# Side-chain replacements in a nanobody against a YwqK antitoxin

The target is a bacterial toxin-antitoxin system YwqK family antitoxin.

Target sequence: MTAKATRAKPHIQYHKDGSVWAKGQTTGDVPTGYWEWFRKDGTRLRSGFFEDGKQVGEWTTYDRKGRVYKVTKMSPGTV

Starting nanobody, numbered sequentially along the chain: QVQLVESGGGLVQAGGSLRLSCAASGFTALFPFLGWYRQAPGKQRELVAAIDLLGGTIYADFVKGRFTISRGNAKNTVYLQMNSLSVEDTAVYYCATDGGDPDDDDTLDYWGQGTQVTVSS

In silico complex, binder last:
Amino acid sequence: MTAKATRAKPHIQYHKDGSVWAKGQTTGDVPTGYWEWFRKDGTRLRSGFFEDGKQVGEWTTYDRKGRVYKVTKMSPGTV
Amino acid sequence: QVQLVESGGGLVQAGGSLRLSCAASGFTALFPFLGWYRQAPGKQRELVAAIDLLGGTIYADFVKGRFTISRGNAKNTVYLQMNSLSVEDTAVYYCATDGGDPDDDDTLDYWGQGTQVTVSS
Repeated sequence: MTAKATRAKPHIQYHKDGSVWAKGQTTGDVPTGYWEWFRKDGTRLRSGFFEDGKQVGEWTTYDRKGRVYKVTKMSPGTV
Repeated sequence: QVQLVESGGGLVQAGGSLRLSCAASGFTALFPFLGWYRQAPGKQRELVAAIDLLGGTIYADFVKGRFTISRGNAKNTVYLQMNSLSVEDTAVYYCATDGGDPDDDDTLDYWGQGTQVTVSS
């Protein structure tokens, strides 16, 4: 099997009403990079980063007015 | 397409324990949260507990520390450990998800079929 450069593909998931629920990118169906989640009214609920399917970096939760409500920094696990 | 499947319900004596599981499929990346809800005969459906991607949890007041929601190592699997069960916990338990508010079940689009929990005295 020949190794190939891995390319992230855009990925969008929708609520039942057709509005965007989540968007970001995947590599081999594994989430990577920057991701956003949205409520049905179109307001952003959360954003954050993945590396090889694991949450990394800063994760932000937004209130219904689009303002930053909370920032959570993902720490490396101990043990 | 998103599917949620509950399991782990059954008959248990008062004081006993059950562990419910919710397995989600059809979503290739993530759910922002998964919540457990219950409905007893003649009652309105009510939130039991919810957990989000960041490990944040909320519990209904009636839980009183008896139940613990947790996320499994497998992606998109959530557990509800129920201890010290009483007859008042008898209900159909559902898992549900969406980008909506877990405190407002009218905003949730994806629901499981439910699993019966029956607590006998």

All structures and binding effects here are computed predictions, not measurements.

## L30F and L54K

What happens with phenylalanine at position 30 in the nanobody's CDR1 loop and lysine at 54 in CDR2?

Prediction: The modelled interface deteriorates. Neither this variant nor the starting design docks reliably, so contacts cannot explain why. The start remains the parent sequence, which changes only when a variant improves on it.

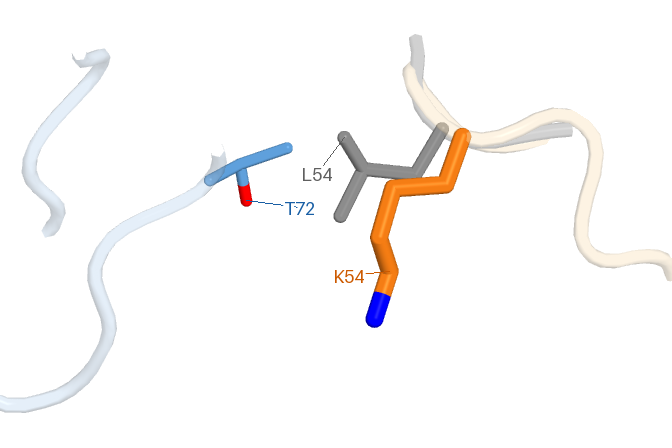
L54K near target Thr72, with the old binder laid onto the new pose: old side chain gray, new one orange, target blue. Throughout, dashed lines are the polar contacts of just the one model drawn; the description keeps to bonds found in a majority of the models.

## G99L

How does leucine fare in place of CDR3's Gly99?

Prediction: This variant is a poorer predicted binder. Leucine adds bulk and restricts the backbone, but with both poses uncertain, the cause stays open.

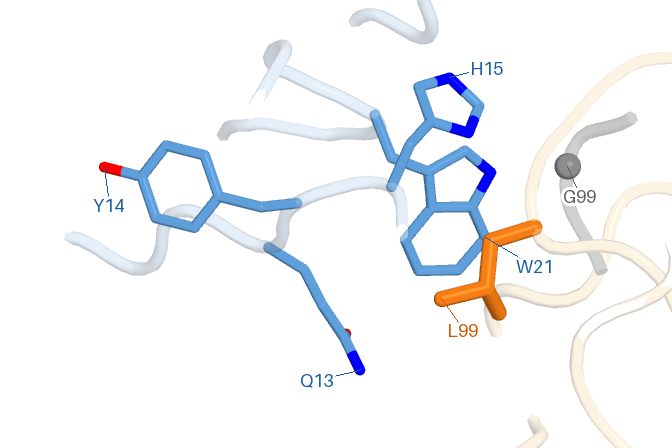
G99L beside target Gln13, Tyr14, His15 and Trp21, with the old binder overlaid on the new pose.

## F27N and G56D

What about asparagine at 27 in CDR1 together with aspartate at 56 in CDR2?

Prediction: The modelled interface improves, and this becomes the parent sequence. The nanobody now adopts a defined pose, with its Asp56 forming a salt bridge to target Lys70 and its Asn27 making no consistent contact. The charge pair is a plausible contributor, although the two replacements are not tested separately.

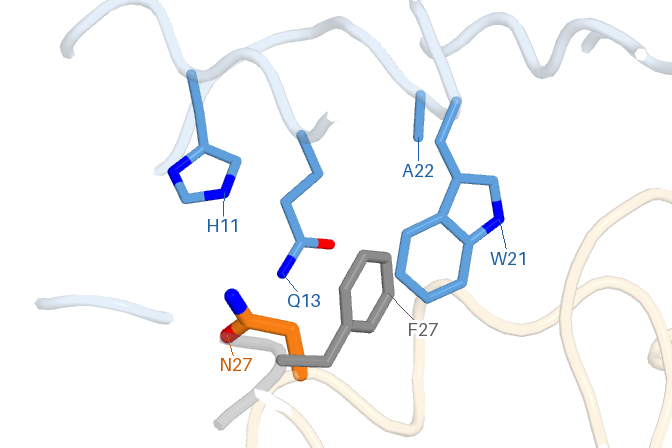
F27N with target His11, Gln13, Trp21 and Ala22.

## L30H and G100Y

What do histidine at 30 in CDR1 and tyrosine at 100 in CDR3 do?

Prediction: They give a poorer predicted binder. In the parent, Leu30 rests against target Gln13, Pro31 and Trp35 and hydrogen-bonds through its backbone to Trp37, while binder Gly100 just grazes target Leu45. The variant has no dependable pose. Histidine may be too polar for that largely hydrophobic patch, or tyrosine too large to replace glycine.

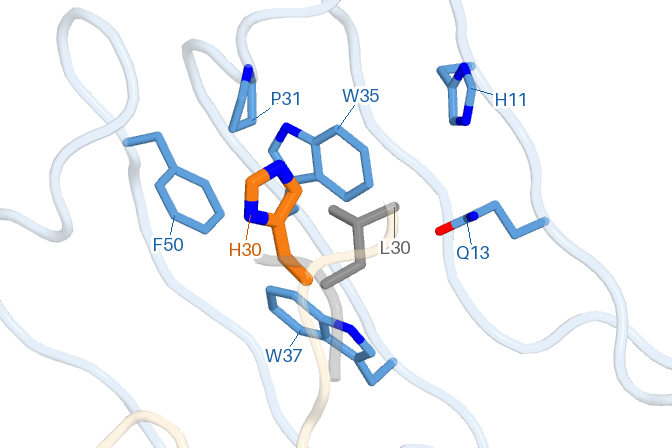
L30H among target Gln13, Pro31, Trp35 and Trp37.

## N27F, L53S and L54D

What if phenylalanine returns to 27 while CDR2's paired leucines become serine and aspartate?

Prediction: The modelled interface deteriorates, and the docking becomes uncertain. The parent's Leu53 lies against target Trp37, Gln55 and Trp59, and its Leu54 against target Arg46, Trp59, Thr72 and Met74. Short polar side chains probably cover these rings and the methionine poorly, which could mask any effect of binder Phe27.

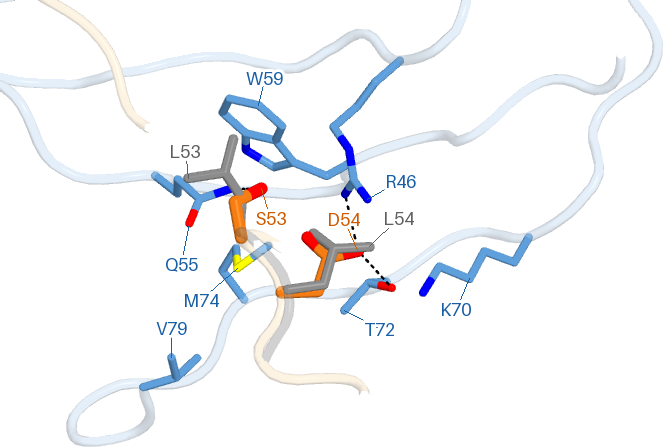
L53S and L54D near target Arg46, Gln55, Trp59, Thr72 and Met74.

## A29M and D56W

How does the design respond to methionine at 29 in CDR1 and tryptophan at 56 in CDR2?

Prediction: It is a poorer predicted binder, with no settled pose. Tryptophan cannot reproduce binder Asp56's salt bridge to target Lys70. Binder Ala29 only brushes target Pro31, Trp37 and Phe50, but there may be too little room for methionine. Either replacement could be responsible.

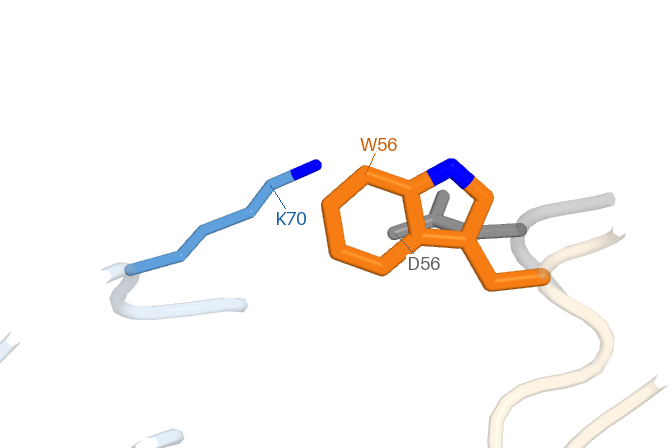
D56W beside target Lys70.

## L30F, F31W and D109Y

What comes of larger, aromatic side chains at 30 and 31 in CDR1 and 109 in CDR3?

Prediction: The modelled interface deteriorates sharply, and no clear pose remains. The parent's Asp109 hydrogen-bonds with target Lys16 and pairs its charge with Lys40, and tyrosine removes that charge. Bigger rings may also crowd the places where binder Leu30 meets target Trp35 and binder Phe31 meets target Trp21.

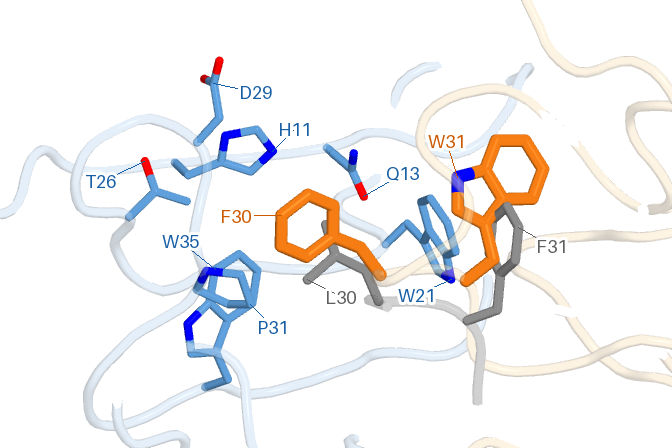
L30F and F31W with target Gln13, Trp21, Pro31 and Trp35.

## L30T, D56Q and Y110E

What follows from one replacement in each CDR: threonine at 30, glutamine at 56 and glutamate at 110?

Prediction: The result is a far poorer predicted binder that cannot be placed reliably. Threonine offers target Pro31 and Trp35 less nonpolar surface, and glutamine has no charge for target Lys70. Glutamate lacks the ring that binder Tyr110 lays against target Lys16 and Trp21. These losses may add up.

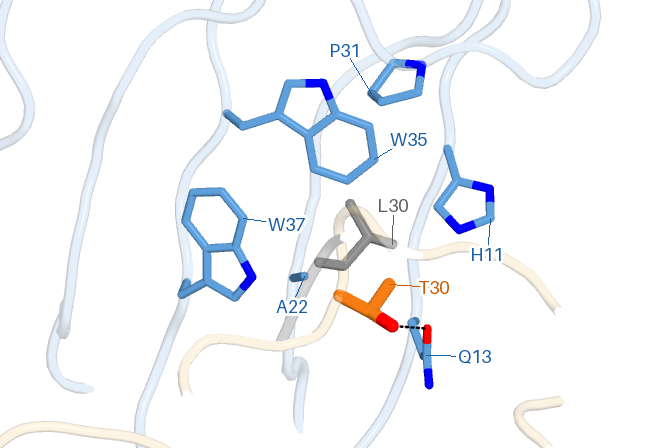
L30T near target Gln13, Pro31, Trp35 and Trp37.

## L53V, D98G and G100D

What if CDR2 takes valine at 53 while CDR3's aspartate moves from 98 to 100?

Prediction: The modelled interface improves, and all three replacements enter the parent sequence. Where glycine offered little, binder Asp100 contacts target Arg39 and Lys40, hydrogen-bonds to the Lys40 backbone and forms a salt bridge with Arg64. Binder Gly98 keeps a hydrogen bond to target His15, using its backbone. Binder Val53 sits against target Arg46 and Trp59 but misses Trp37. An acid among basic residues is an appealing explanation, though its effect is not isolated.

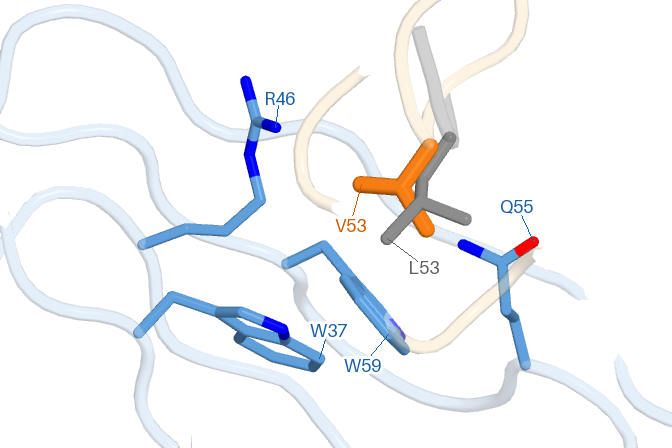
L53V with target Trp37, Arg46, Gln55 and Trp59.

## F31I and L54F

How do isoleucine at 31 in CDR1 and phenylalanine at 54 in CDR2 compare with the parent?

Prediction: This is a poorer predicted binder. Binder Ile31 loses phenylalanine's contact with target Trp21. Binder Phe54 keeps leucine's neighbours, but the nearby salt bridge from binder Asp52 to target Arg46 disappears. A few contacts gained elsewhere apparently do not compensate.

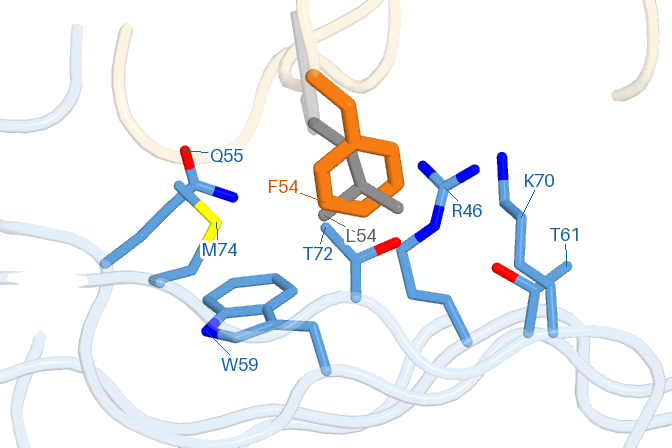
L54F among target Arg46, Trp59, Thr72 and Met74.

## N27F

What does phenylalanine at 27 in CDR1 do on its own?

Prediction: It makes a better predicted binder and is carried forward. Binder Asn27 only skims the surface, whereas Phe27 nestles against target Gln13, Trp21, Ala22 and Trp37. Binder Gly26 and Thr28 gain hydrogen bonds to target Gln13 and His11, respectively, although binder Leu30 leaves target Pro31 and Trp35. The ring seems to anchor CDR1, suggesting that the CDR2 replacements were the trouble in the earlier N27F variant.

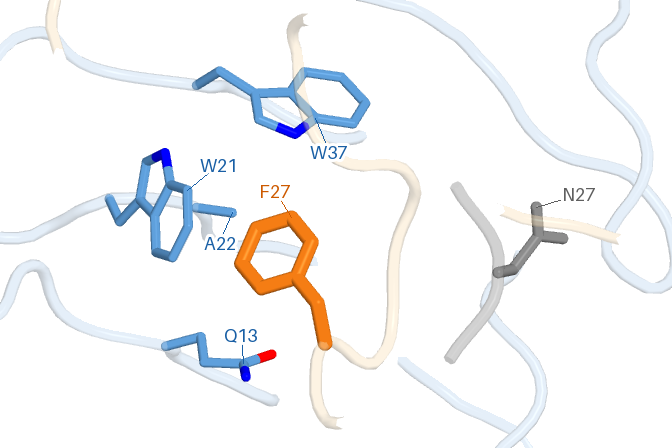
N27F with target Gln13, Trp21, Ala22 and Trp37, the old binder superimposed on the new pose.

## F31I

What is the effect of isoleucine alone at 31 in CDR1?

Prediction: The modelled interface deteriorates greatly. Binder Phe31 leans on target Trp21, which isoleucine hardly reaches. Binder Phe27 also loses target Gln13 and Trp21, and binder Gly26 loses its hydrogen bond. Hydrophobicity alone appears insufficient here, and the flat ring may help position the whole loop.

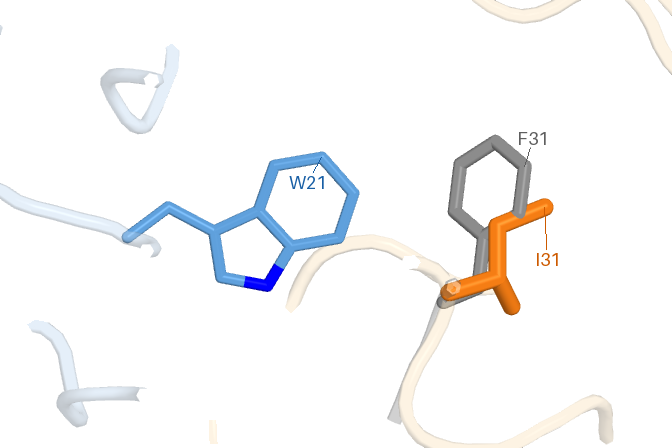
F31I beside target Trp21.

## V53L and D105P

What happens when leucine returns to 53 in CDR2 and proline replaces Asp105 in CDR3?

Prediction: The modelled interface improves, giving a new parent sequence. Binder Leu53 regains target Trp37 while keeping Arg46, Trp59 and a backbone hydrogen bond to Gln55. Neither residue at binder position 105 engages the target consistently. Leucine's longer reach may help, as might a stiffer CDR3, despite some hydrogen bonding lost elsewhere.

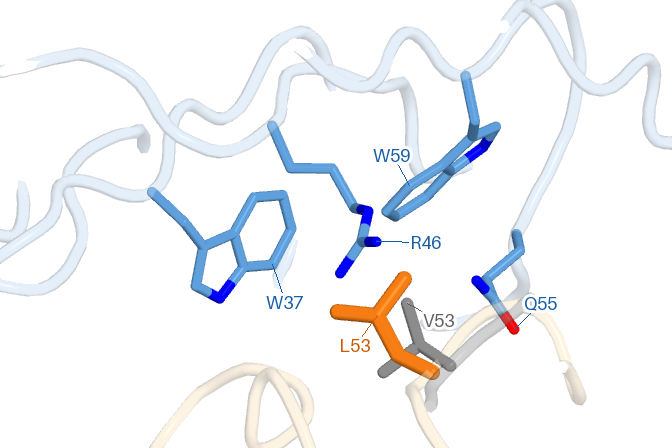
V53L with target Trp37, Arg46, Gln55 and Trp59.

## F27T and L54Y

How do threonine at 27 in CDR1 and tyrosine at 54 in CDR2 fare?

Prediction: The variant is a much poorer predicted binder. Binder Thr27 hydrogen-bonds to target Gln13 but gives up the packing against Trp21, Ala22 and Trp37, and its CDR1 neighbours lose hydrogen bonds. Binder Tyr54 leaves target Arg46 and hydrogen-bonds to Thr61 and the Trp59 backbone. The new polar contacts seem a poor trade for the lost packing.

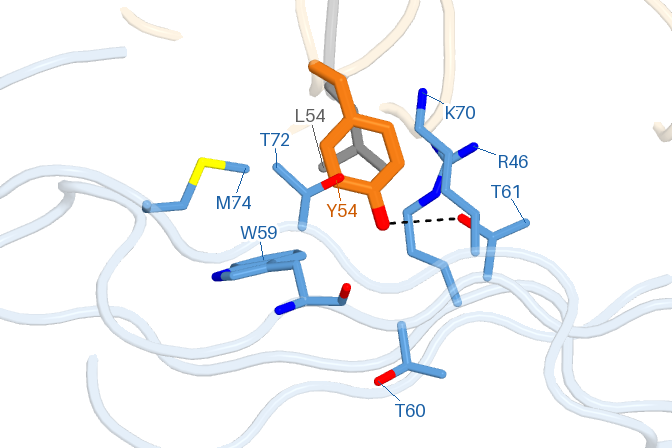
L54Y near target Arg46, Trp59, Thr61, Lys70, Thr72 and Met74.

## T28I, P32N and L54F

What about isoleucine at 28 and asparagine at 32 in CDR1, plus phenylalanine at 54 in CDR2?

Prediction: The modelled interface deteriorates markedly. Binder Ile28 loses threonine's hydrogen bonds to target His11 and Gln13. Binder Asn32 keeps target Leu45 and hydrogen-bonds to Arg46, but drops proline's contacts with Trp21 and Trp37. Since binder Phe54 retains leucine's partners, the contacts point toward CDR1, without clearing L54F.

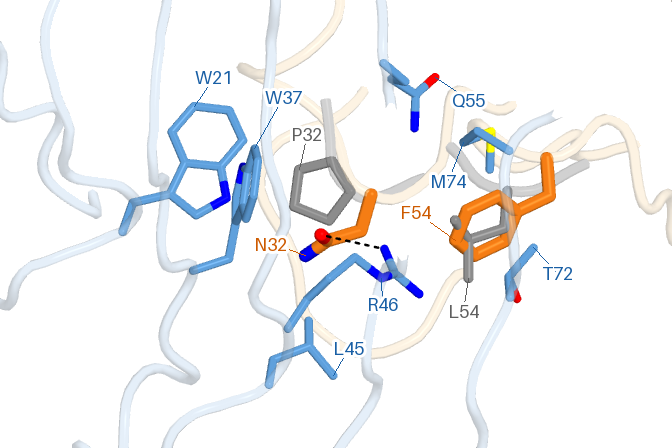
P32N and L54F with target Trp21, Trp37, Leu45, Arg46, Thr72 and Met74.

## D52L, L54E and Y110K

What if the charges are rearranged, with leucine at 52 and glutamate at 54 in CDR2, and lysine at 110 in CDR3?

Prediction: A far poorer predicted binder results, and its docking is unresolved. Binder Leu52 cannot make aspartate's salt bridge to target Arg46, and binder Glu54 puts a charge where leucine covered target Trp59 and Met74. Binder Lys110 removes a ring from beside target Trp21. Each could contribute.

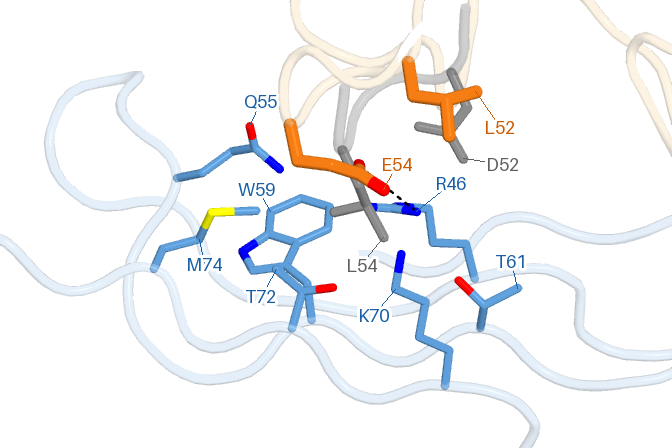
D52L and L54E near target Arg46, Trp59, Lys70 and Met74.

## P32F

How does phenylalanine perform in place of CDR1's Pro32?

Prediction: The modelled interface deteriorates substantially. Both residues touch target Trp21, Trp37 and Leu45, so their own contacts do not explain it. However, binder Phe27 loses target Ala22 and Trp37, and binder Gly26 loses its hydrogen bond to target Gln13. Compact, rigid proline may shape the loop so that Phe27 fits.

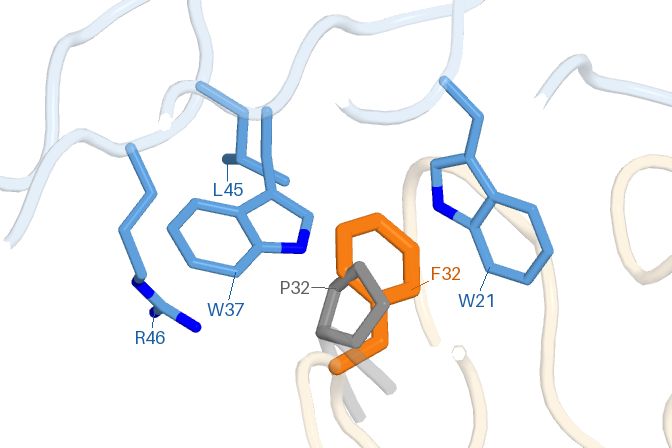
P32F among target Trp21, Trp37, Leu45 and Arg46.

## G26L and L54E

What do leucine at 26 in CDR1 and glutamate at 54 in CDR2 bring?

Prediction: Together they make a much poorer predicted binder. Binder Glu54 gains a salt bridge to target Lys70 and a hydrogen bond to Thr72, but abandons Arg46, Trp59 and Met74. Binder Leu26 loses glycine's backbone bond to target Gln13, and binder Phe27 loses much of its packing. The new charge pair apparently cannot offset disruption in both loops.

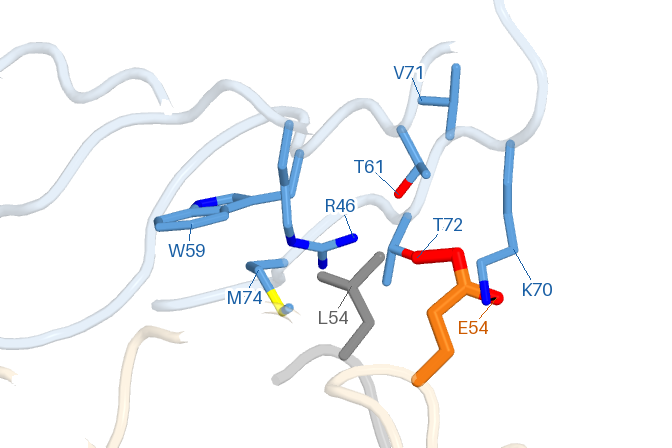
L54E with target Arg46, Trp59, Lys70, Thr72 and Met74.

## G26S and D109W

What happens with serine at 26 in CDR1 and tryptophan at 109 in CDR3?

Prediction: The modelled interface deteriorates severely, and the pose shifts. Binder Trp109 lies against target His15 and Lys16 but lacks aspartate's salt bridge to Lys40. Like leucine, serine at 26 loses the bond to target Gln13, and binder Phe27 again leaves target Gln13, Trp21 and Ala22. Glycine's backbone freedom may matter, though it is never replaced alone.

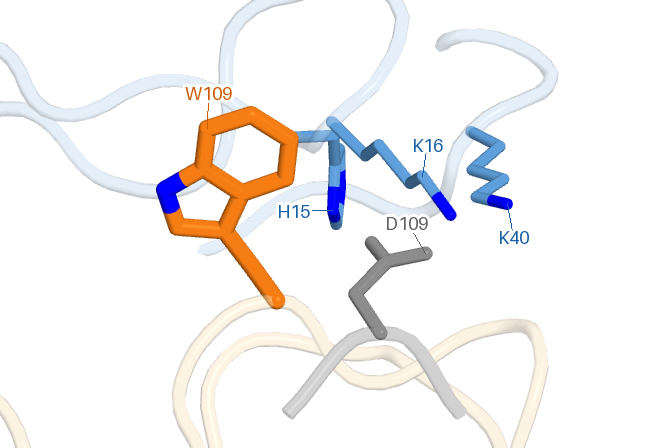
D109W beside target His15, Lys16 and Lys40.

## What the predictions favor

The best design is the parent sequence established by V53L and D105P: QVQLVESGGGLVQAGGSLRLSCAASGFTALFPFLGWYRQAPGKQRELVAAIDLLGDTIYADFVKGRFTISRGNAKNTVYLQMNSLSVEDTAVYYCATGGDDPDDPDTLDYWGQGTQVTVSS

It is a far better predicted binder than the start, with a confidently modelled interface. It carries G56D, D98G, G100D and D105P, with Phe27 and Leu53 back as they began.

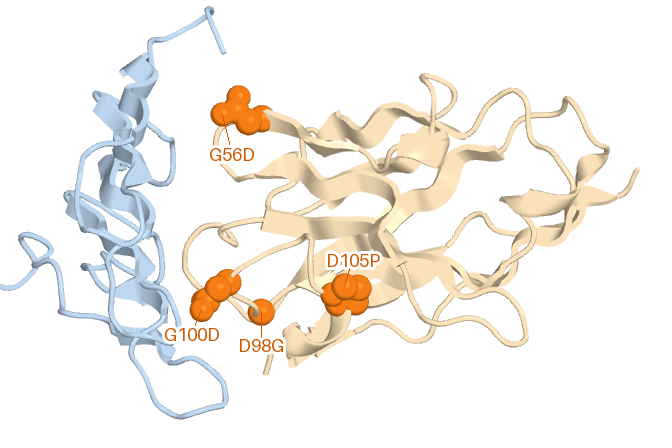
The final complex, with the target pale blue, the binder pale orange and side chains that differ from the start as orange spheres.

In CDR1, the predictions favor a close fit to the aromatic surface around target Trp21 and Trp37. That means phenylalanine at binder positions 27 and 31 and proline at 32, each supported by a single-replacement variant. Binder Gly26 and Thr28 add hydrogen bonds to target Gln13 and His11, while binder Ala29 and Leu30 cover target Phe50.

In CDR2, they favor leucines at 53 and 54 over target Trp59, flanked by acids: binder Asp52 for target Arg46 and binder Asp56 for target Lys70. In CDR3, they favor aspartates at 100 and 109 facing target Lys16, Arg39 and Lys40, with binder Tyr110 against target Trp21. These preferences come from combined replacements and are less certain individually.

The predictions disfavor making the CDR2 leucines polar, removing the acids that pair with target lysines and arginines, and adding bulk at binder positions 26, 30, 32 or 54. They also caution against gaining a hydrogen bond or salt bridge at the cost of packing against the target's tryptophans.